Tuning a nanobody against a hydrogenase iron-sulfur protein

The target was the NAD(P)-dependent iron-only hydrogenase iron-sulfur protein from Proteinivoraceae, possibly just one domain of it: MKSLKELRELKEKALENLKLRNAPEGAKVRIHVGMGTCGIASGARDVFLGILEEINKKNLEGVSLIQVGCLGNCYEEPIVKVIYPDKEPEVYTKVNVEKGKEIVKNLKL

The starting nanobody, numbered sequentially along its chain, was: QVQLVESGGGLAQAGGSLRLSCAASGRISVAYLMAWFRQPPGKEREFVAAGLADFRILYYADSVKGRFTISRDNAKNTVYLQMNSLKPEDTAVYYCAALSLYESESPGGRDYWGQGTQVTVSS

Structure prediction before any mutation:
């Protein structure tokens, strides 16, 4: 018999081992995908998965991918934000799956 | 609300095969990790295999690589685990899960777990 807490801990351990959780503080580049209600309606889940697929395909290190809440501008969603340690974030709007993959290909690691 | 129901468990001989099925009662978003876990007798539940992104990305525990294959039939809304070259240590209750990639506190972070199906592998 497993409690909800025990099942959630099992999930989180599994996701961490599969590298499906954000890299801890060591990631040099962070990618945020807006997953607010408007973003989801505009295909943000597919964009998130496309980015994840490209990261895995290229076996990229030093990159974290995180979903975040609403970024506050439904007409520009899906929004993808790329955060570098040493420069201004890059913000991409109206991102589709193909654009998401292009963003990953052009990452400055 | 989604319910997951496992079937196909049973008794097998070492070296044999079984195929598990996980039927979903509702639509599950492609953003979910569809996974199999197992709980051996007296041990904690452990990861076995998973598919993501319409199963374009597959994961296997080292202990089952090359012997188990996870697959999906979109038309039947069903996930499968083909288990070949079974070993006594594969004896466990096998659970199907649909795990959200959202963090636990996110409104979209609901996970679904099946009730399990027993697999017993005799030597």
């Amino acid at each position: 018999m497993k409690s909800l807490k025990e099942l959630r801990e099992l999930k989180e351990k599994a996701l961490e081992n599969l590298k499906l959780r954000n890299a801890p503080e060591g990631a040099k580049v962070r990618i945020h995908v807006g997953m607010g209600t408007c973003g989801i309606a505009s295909g943000a889940r597919d964009v998130f998965l496309g980015i994840l697929e490209e990261i895995n395909k290229k076996n990229l290190e030093g990159v974290s991918l995180i979903q975040v809440g609403c970024l506050g501008n439904c007409y520009e969603e899906p929004i993808v934000k790329v955060i570098y340690p040493d420069k201004e974030p890059e913000v991409y709007t109206k991102v589709n799956v193909e654009k998401g993959k292009e963003i990953v290909k052009n990452l400055k690691l | 609300q989604v319910q997951l129901v496992e079937s196909g468990g049973g008794l097998a001989q070492a070296g044999g095969s079984l195929r598990l099925s996980c039927a979903a009662s509702g639509r599950i978003s492609v953003a979910y990790l569809m996974a199999w876990f197992r709980q051996p007798p007296g041990k904690e539940r452990e990861f076995v295999a998973a598919g993501l992104a319409d199963f374009r990305i597959l994961y296997y525990a080292d202990s089952v690589k090359g012997r188990f294959t996870i697959s999906r039939d979109n038309a039947k809304n069903t996930v499968y685990l083909q288990m070949n070259s079974l070993k006594p240590e594969d004896t466990a209750v096998y659970y199907c899960a649909a795990l959200s990639l959202y963090e636990s506190e996110s409104p979209g972070g609901r996970d679904y777990w099946g009730q399990g199906t027993q697999v017993t592998v005799s030597s």

All structures and binding effects described here were predicted by computation, not measured.

The first variant made two swaps in the binder's CDR1, Ser29→Asn and Ala31→Arg, and the modelled interaction got weaker. Ser29 had no lasting contact, while Ala31 grazed the target's Arg45. An arginine there might repel that positive neighbor, but the variant could not be placed reliably enough to tell. The starting design remained the running best.

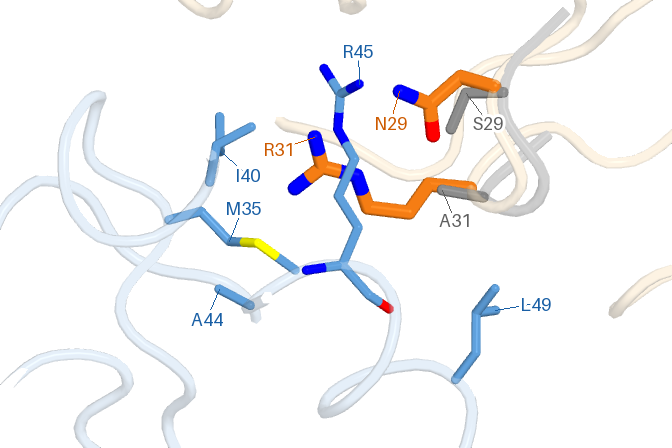
Ala31→Arg and Ser29→Asn overlaid on the earlier pose near target Met35, Arg45 and Leu49, with old side chains gray, new ones orange and target residues blue. The close-ups each come from a single predicted structure, whose polar contacts are dashed; only those that persist from model to model count as bonds in the text.

Pro107→Arg and Gly109→Glu, both in CDR3, were expected to help. Pro107 had contributed no regular contact, and Gly109 only brushed the target's Lys11. Arg107 lay against target Met35 and Ile40 and hydrogen-bonded to the Met35 backbone, while Glu109 formed a salt bridge with target Arg45. The binder's Glu105 also paired with target Arg8. Acidic side chains plausibly suited these basic helices, though neither swap could take sole credit. Both entered the running best.

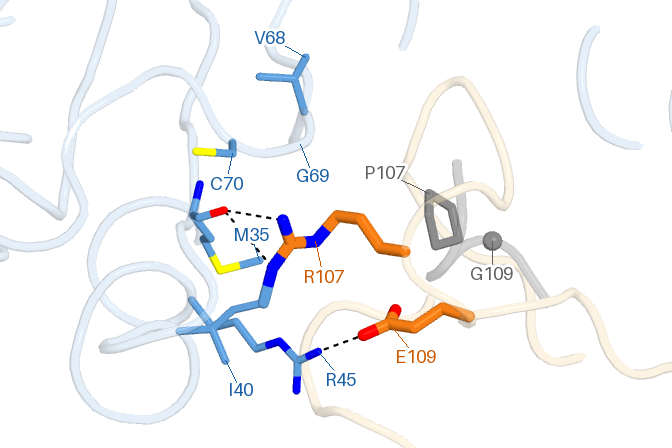
Pro107→Arg and Gly109→Glu with target Met35, Ile40 and Arg45.

Next came Tyr59→Arg in CDR2 with Leu101→Trp and Tyr102→Ser in CDR3, which weakened the modelled interaction. Tyr59 had covered target Leu18, Leu101 had nestled against Leu15 and Phe48, and Tyr102 had met Met35 and Gln67. No dependable pose emerged, but adding charge, bulk and a gap to these largely greasy contacts could well have spoiled the fit. The swaps were dropped.

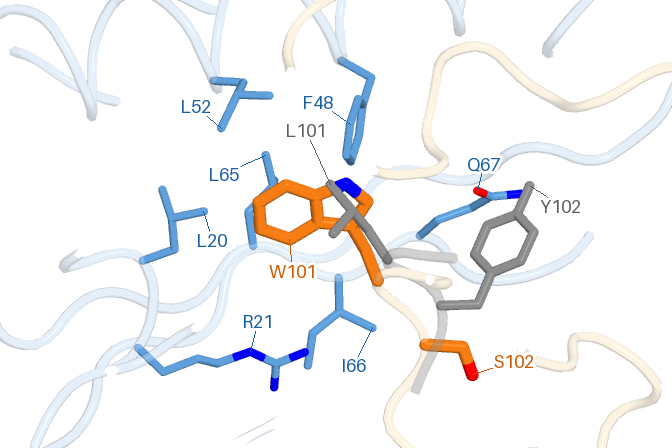
Leu101→Trp and Tyr102→Ser near target Leu20, Arg21, Phe48 and Gln67.

The CDR3 pair Leu99→Val and Asp111→Val was expected to hurt badly and was discarded. Both original residues had pressed against the target's Lys11, with Asp111 also forming a salt bridge to it. Valine is shorter than leucine and cannot replace aspartate's charge, so a poorer hold on the lysine was a reasonable guess, although the variant's placement was uncertain.

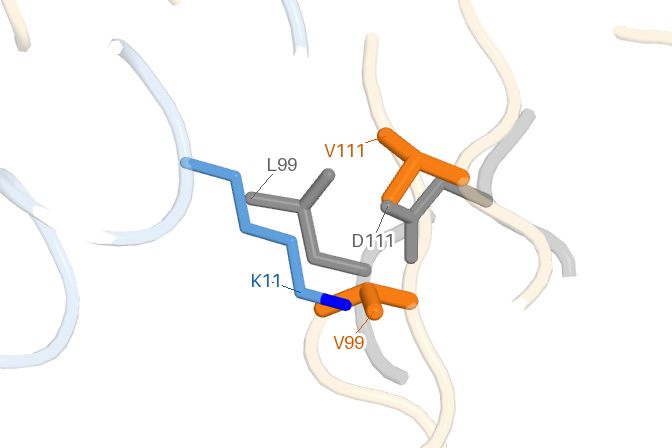
Asp111→Val and Leu99→Val overlaid on the earlier pose beside target Lys11.

With Leu101→Met and Asp111→Gly, again in CDR3, the modelled interaction became much weaker. The structure was too uncertain to supply new contacts. Methionine offered a floppier side chain where leucine had fitted against target Leu15 and Phe48, and glycine removed the charge that paired with Lys11. Either could have been costly, and neither was kept.

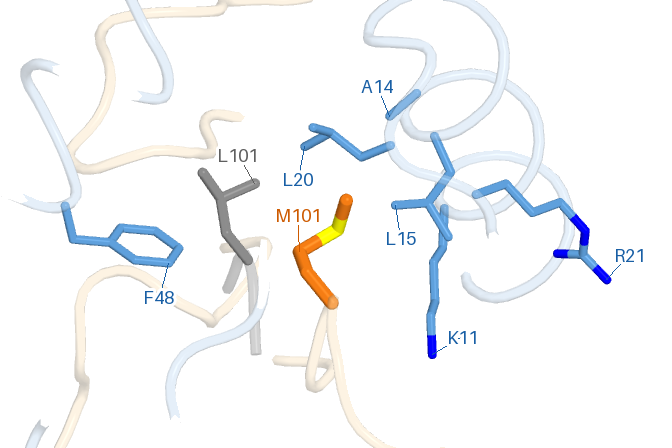
Leu101→Met among target Leu15, Leu20, Arg21 and Phe48.

Leu58→Thr in CDR2 and Arg107→Tyr in CDR3 left the modelled interaction about the same. Position 58 made no persistent contact either way. Tyr107 gave up the arginine's contacts with target Met35 and Ile40 and rested on Gly69 instead, while the binder's Ala31 settled against target Arg45. That even trade suggested arginine was not essential at 107. The running best stayed as it was.

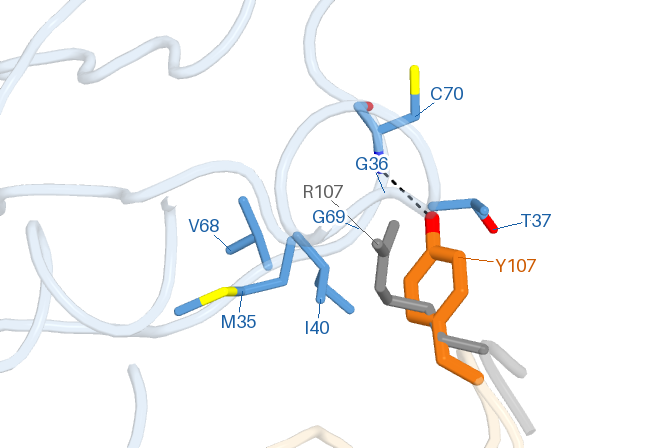
Arg107→Tyr near target Met35, Ile40 and Gly69.

Two more CDR3 swaps, Glu103→Arg and Glu109→Gly, were expected to hurt. Glu103 had lain against target Arg21 and Ile66, and Glu109 had paired with target Arg45. Reversing one negative charge and deleting the other probably suited this arginine-bearing surface poorly, though there was no trustworthy pose to confirm it. Both glutamates stayed.

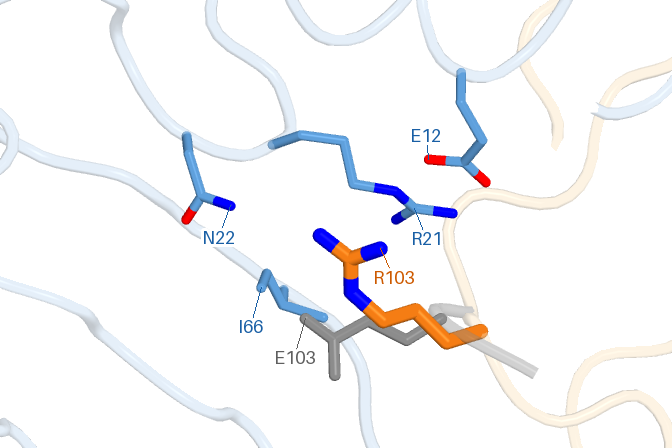
Glu103→Arg overlaid on the earlier pose near target Arg21 and Ile66.

The modelled interaction got stronger with Leu52→Ile and Leu58→Thr in CDR2 plus Ser106→Gly in CDR3. The binder's Leu52 had touched target Leu20 and Leu52, whereas isoleucine met target Leu49 and Leu52, neighbors along one helix. Its earlier branching may have fitted that hydrophobic face better, but positions 58 and 106, though without regular contacts, could have influenced loop shape. The binder's Ala31, Phe47 and Tyr102 also gained contact with target Arg45, Ala14 and Val68, respectively. All three swaps joined the running best.

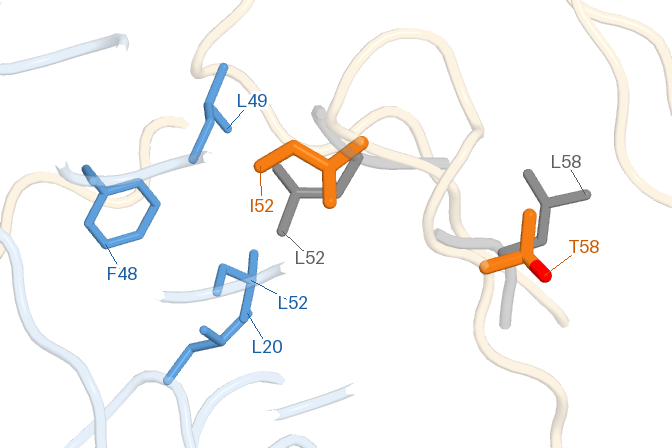
Leu52→Ile and Leu58→Thr with target Leu20, Phe48, Leu49 and Leu52.

Ala53→Val in CDR2 with Ser100→Asp in CDR3 made the modelled interaction far weaker. Val53 turned a faint contact with target Leu49 into a firm one, and Asp100 kept the backbone hydrogen bond to Lys11 while adding a salt bridge to target Arg45. However, the pose shifted, separating the binder's Glu44 from target Lys2, Phe47 from Ala14 and Leu101 from Leu20. The local gains apparently came at the expense of the wider fit, and the pair was dropped.

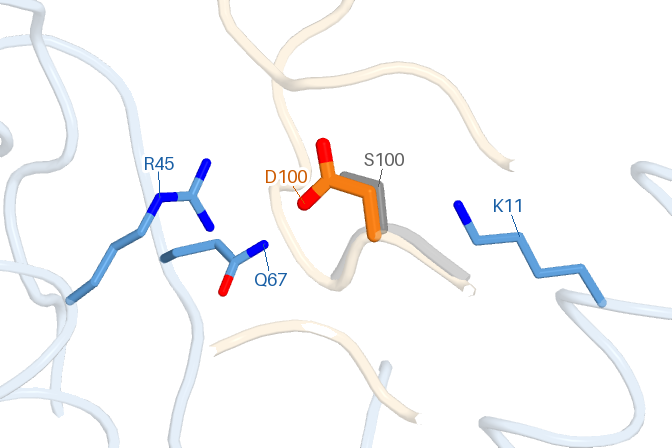
Ser100→Asp with target Lys11, Arg45 and Gln67.

A large loss was also expected from Ile57→Asn in CDR2 and Leu101→Ile in CDR3. Ile57 had sat snugly against target Leu52, Glu53 and Asn56, which the polar asparagine only skimmed. Ile101 kept Phe48, Gln67 and the backbone hydrogen bond to Arg21, but lost Leu15 and Leu20. The binder's Phe47 also left target Ala14, and Glu105 left Arg8. Thinner hydrophobic contact at both sites was a likely cause, and neither swap was retained.

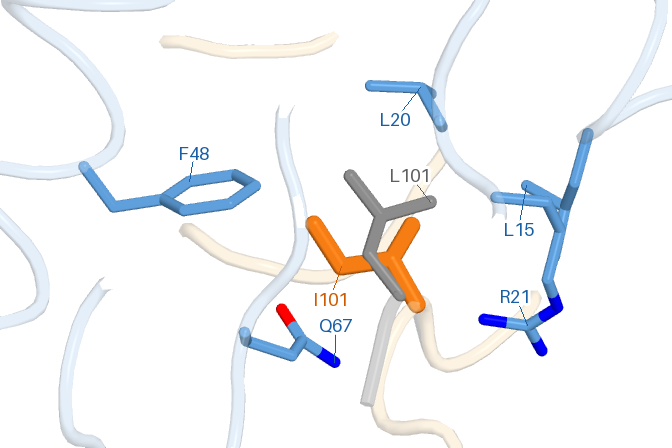
Leu101→Ile among target Leu15, Leu20, Phe48 and Gln67.

Leu33→Ile in CDR1 and Tyr102→Trp in CDR3 were expected to hurt substantially. Ile33 firmed up a slight contact with target Leu18. The larger Trp102 kept Met35 and Gln67 but exchanged Val68 and Gly69 for the target's Arg45, Phe48 and Leu49. Meanwhile, the binder's Ala31 lost target Arg45, Ile52 lost Leu49, and Glu44 lost Lys2. The bigger ring may have displaced its neighbors. The running best was unchanged.

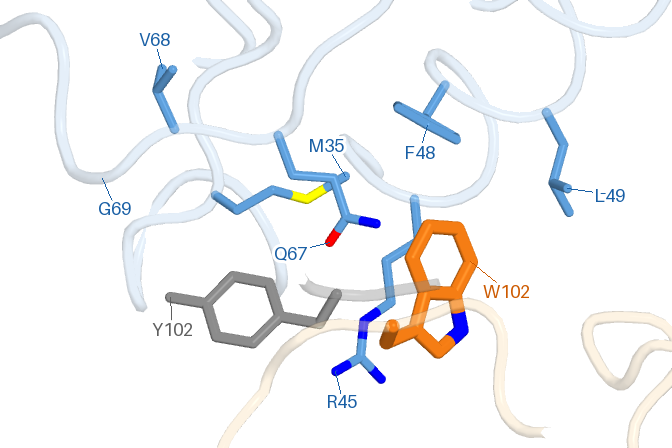
Tyr102→Trp with target Met35, Arg45, Phe48, Leu49 and Val68.

Asp54→Asn in CDR2 and Glu105→Gly in CDR3 strengthened the modelled interaction. Position 54 had no stable contact before or after, and Gly105 gave up the salt bridge to target Arg8. The gains came in CDR1, where Ser29 hydrogen-bonded to target Arg45 and Val30 reached Leu49. Against that, the binder's Phe47 lost target Ala14, Leu101 lost Leu20, and Arg107 lost its bond to Met35. The swapped residues' own contacts did not explain the improvement, though the loops may have settled more comfortably. This became the running best.

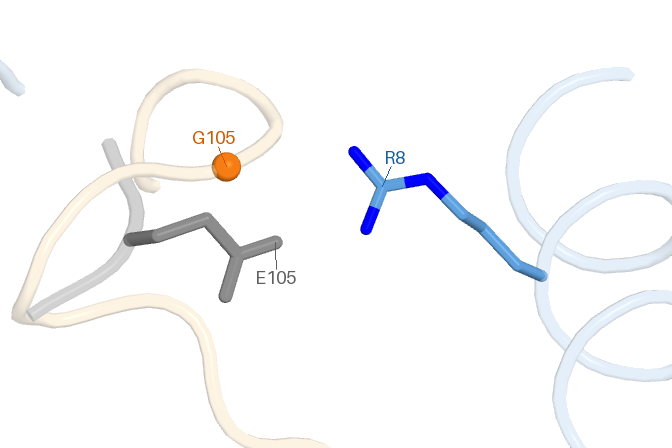
Glu105→Gly beside target Arg8.

Three CDR3 swaps, Tyr102→Trp, Glu103→Gln and Arg107→Gln, left the modelled interaction much weaker. Tyr102 had hydrogen-bonded to the backbone of target Val68 and Gly69, and Glu103 had lain along Ile66 and Val68, bonded backbone to backbone with Gln67. The variant adopted a different pose, with Trp102 against target Asp46, Leu49 and Gly50 and Gln103 at target Arg45 and Asp46. Position 107 was idle in both. The loop had left the target's strand, which probably drove the loss, and the swaps were dropped.

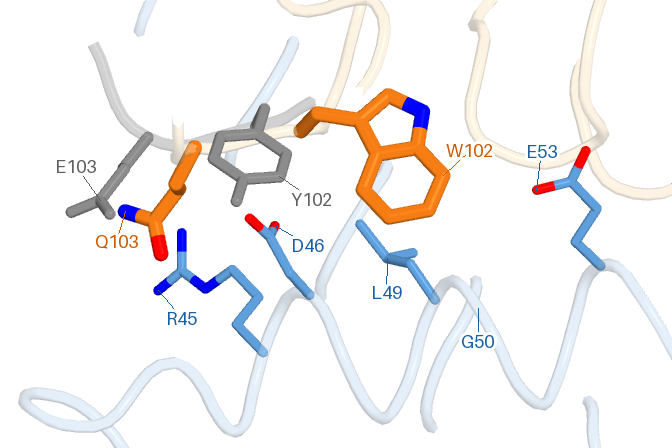
Tyr102→Trp and Glu103→Gln near target Arg45, Asp46, Leu49 and Gly50, with the old binder overlaid on the new pose.

Ala31→Glu in CDR1 with Asp111→Gln in CDR3 was expected to do considerable harm. Ala31 had been tucked against target Arg45, where a glutamate might offer a charge partner but would need more room. Glutamine at 111 removed the charge facing target Lys11. With no reliable pose, the two effects could not be separated, and both swaps were discarded.

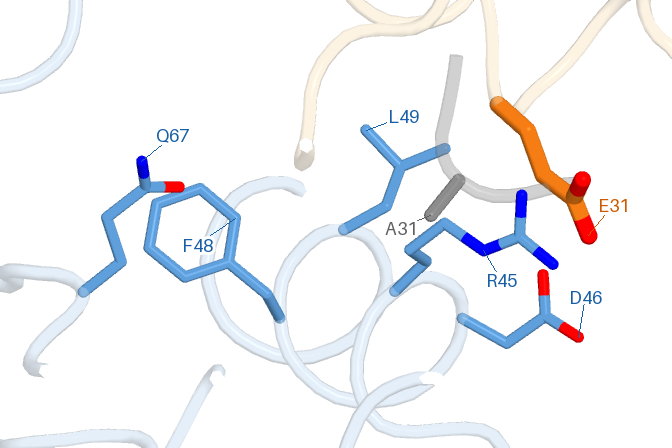
Ala31→Glu near target Arg45, Asp46 and Leu49.

The modelled interaction weakened sharply with Leu99→Val and Gly105→Ser in CDR3, and the binder's position became uncertain. Gly105 had no contact to lose, although serine might restrict the loop. This time Asp111 was intact, which hinted that leucine's reach toward target Lys11 mattered in its own right. The running best stood.

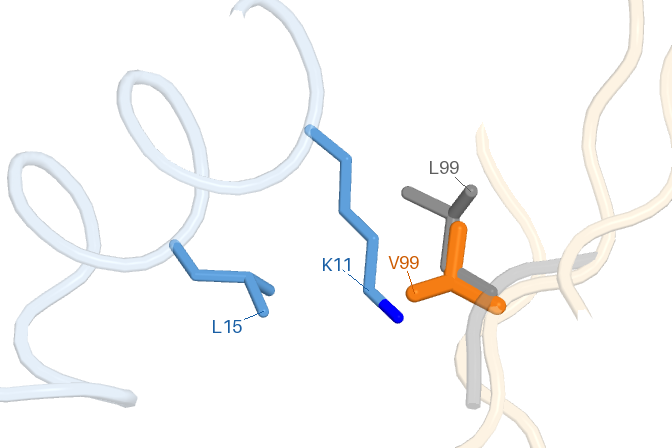
Leu99→Val overlaid on the earlier pose near target Lys11 and Leu15.

Leu33→Ile, Ile52→Phe and Ser100→Thr, one in each CDR, were expected to hurt a great deal. Leu33 had touched target Leu20, Ile52 had fitted against target Leu49 and Leu52, and Ser100 had used its backbone to bond with Lys11. The added branching or bulk may have crowded these sites, but no credible pose showed where. None was carried forward.

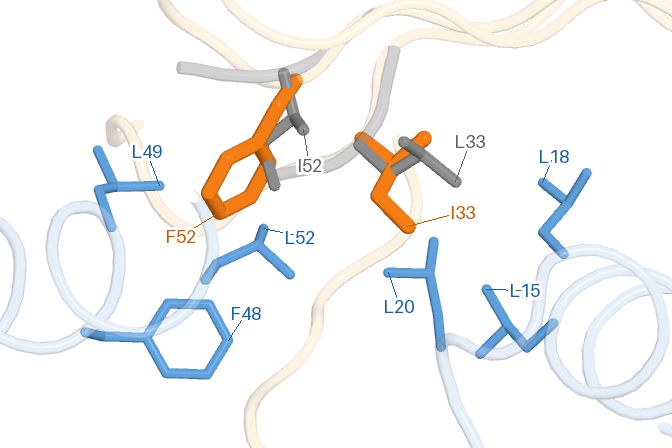
Leu33→Ile and Ile52→Phe overlaid on the earlier pose near target Leu18, Leu20, Leu49 and Leu52.

Ser29→Leu in CDR1, with Tyr102→Phe and Asp111→Leu in CDR3, produced a far weaker modelled interaction. Each removed a polar group that had a target partner: Arg45 for Ser29, the Val68 and Gly69 backbone for Tyr102, and Lys11 for Asp111. Hydrophobic side chains could not recreate those bonds, a plausible explanation even though the pose was unresolved. All three were dropped.

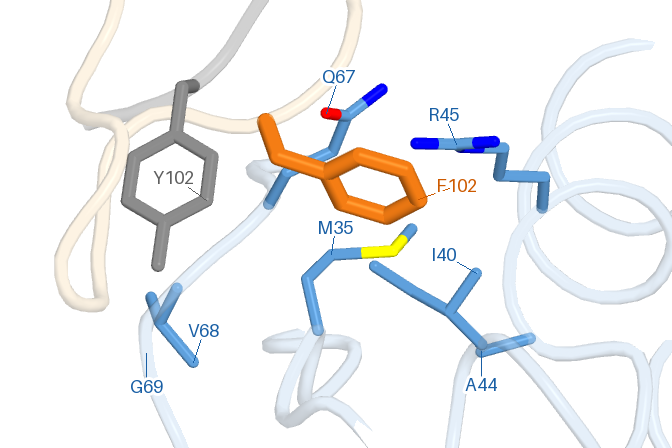
Tyr102→Phe overlaid on the earlier pose near target Met35, Gln67, Val68 and Gly69.

Tyr59→Gly in CDR2 and Glu103→Asp in CDR3 were expected to hurt markedly. Tyr59 had covered target Leu18 and Leu20, while glycine merely grazed Asn17 and Leu18. The shorter Asp103 kept Ile66 and the backbone bond to Gln67 but lost Val68. The binder's Leu33 moved from target Leu20 to Ala14, Leu15 and Leu18, and framework Phe37 and Phe47 lost target Ala14 and Leu18, respectively. Trimming both side chains seemingly loosened the hydrophobic fit, and neither swap was kept.

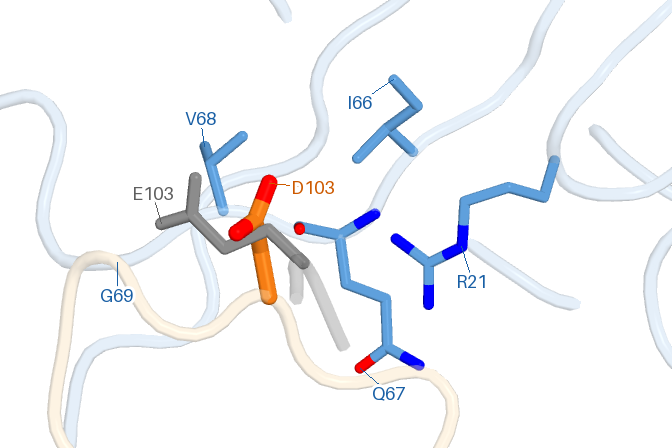
Glu103→Asp beside target Ile66, Gln67 and Val68.

With Leu33→Val in CDR1 and Leu99→Ala in CDR3, the modelled interaction got much weaker. The leucines had reached target Leu20 and Lys11, respectively. Smaller side chains probably left gaps, though the variant could not be positioned with any certainty. It too was set aside.

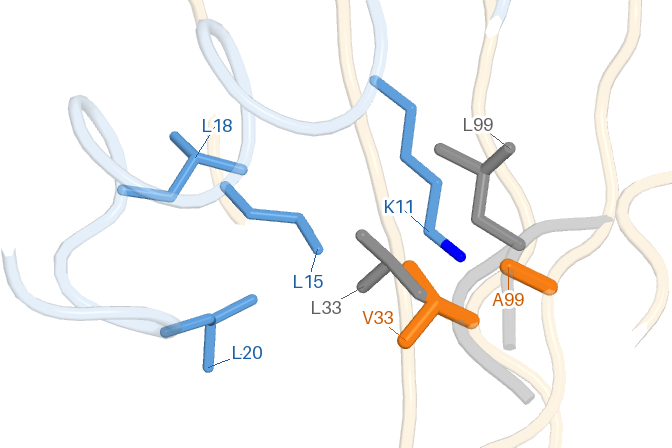
Leu33→Val and Leu99→Ala overlaid on the earlier pose near target Lys11, Leu15, Leu18 and Leu20.

The best design overall was the variant that introduced Asp54→Asn and Glu105→Gly, on top of Leu52→Ile, Leu58→Thr, Ser106→Gly, Pro107→Arg and Gly109→Glu. Its modelled interaction was far stronger than the starting design's, and its interface was predicted with confidence.

Its sequence was: QVQLVESGGGLAQAGGSLRLSCAASGRISVAYLMAWFRQPPGKEREFVAAGIANFRITYYADSVKGRFTISRDNAKNTVYLQMNSLKPEDTAVYYCAALSLYESGGRGERDYWGQGTQVTVSS

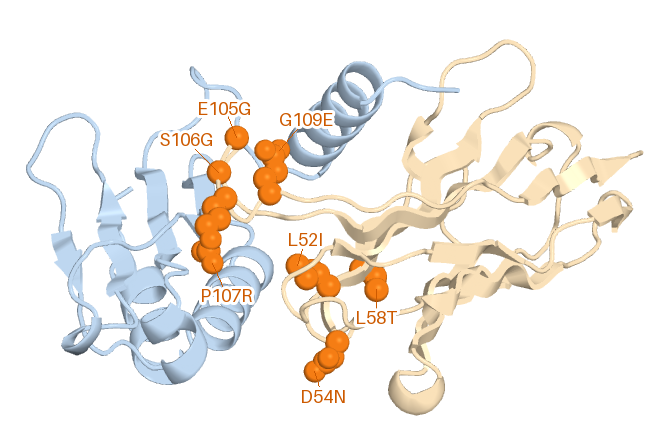
The final complex, with the target pale blue, the binder pale orange and side chains that differ from the start as orange spheres.

Against this target, the predictions favored broad hydrophobic coverage of its helices. Framework Phe37, Phe47 and Trp113 covered target Leu7, Leu10, Ala14 and Leu18 between them. The binder's Leu33 and Tyr59 met target Leu20, Leu101 met Leu15 and Phe48, and the branched Ile52 and Ile57 lay along the helix bearing target Leu49 and Leu52. At the target's strand, the predictions favored Tyr102, with a ring for Met35 and a hydroxyl for the backbone near Val68, beside a full-length Glu103.

They also favored matching charges. The binder's Asp111, flanked by Leu99, held target Lys11, and Glu109 ended up paired with Arg8 and Lys11, despite sitting near the like-charged Glu12. Binder Glu44 faced target Lys2, and Arg56 faced Glu53. Small residues at binder positions 29 and 31 accommodated target Arg45, while positions 54, 58 and 105 to 107 needed no direct contact.

Because the swaps came in groups, the warnings applied to combinations, but they were consistent. The predictions disfavored every variant that neutralized Asp111, shortened Leu99, or replaced Leu33, Leu101, Tyr102 or Glu103, even with a close relative. They also argued against adding a local contact at the cost of shifting the binder off those it already had.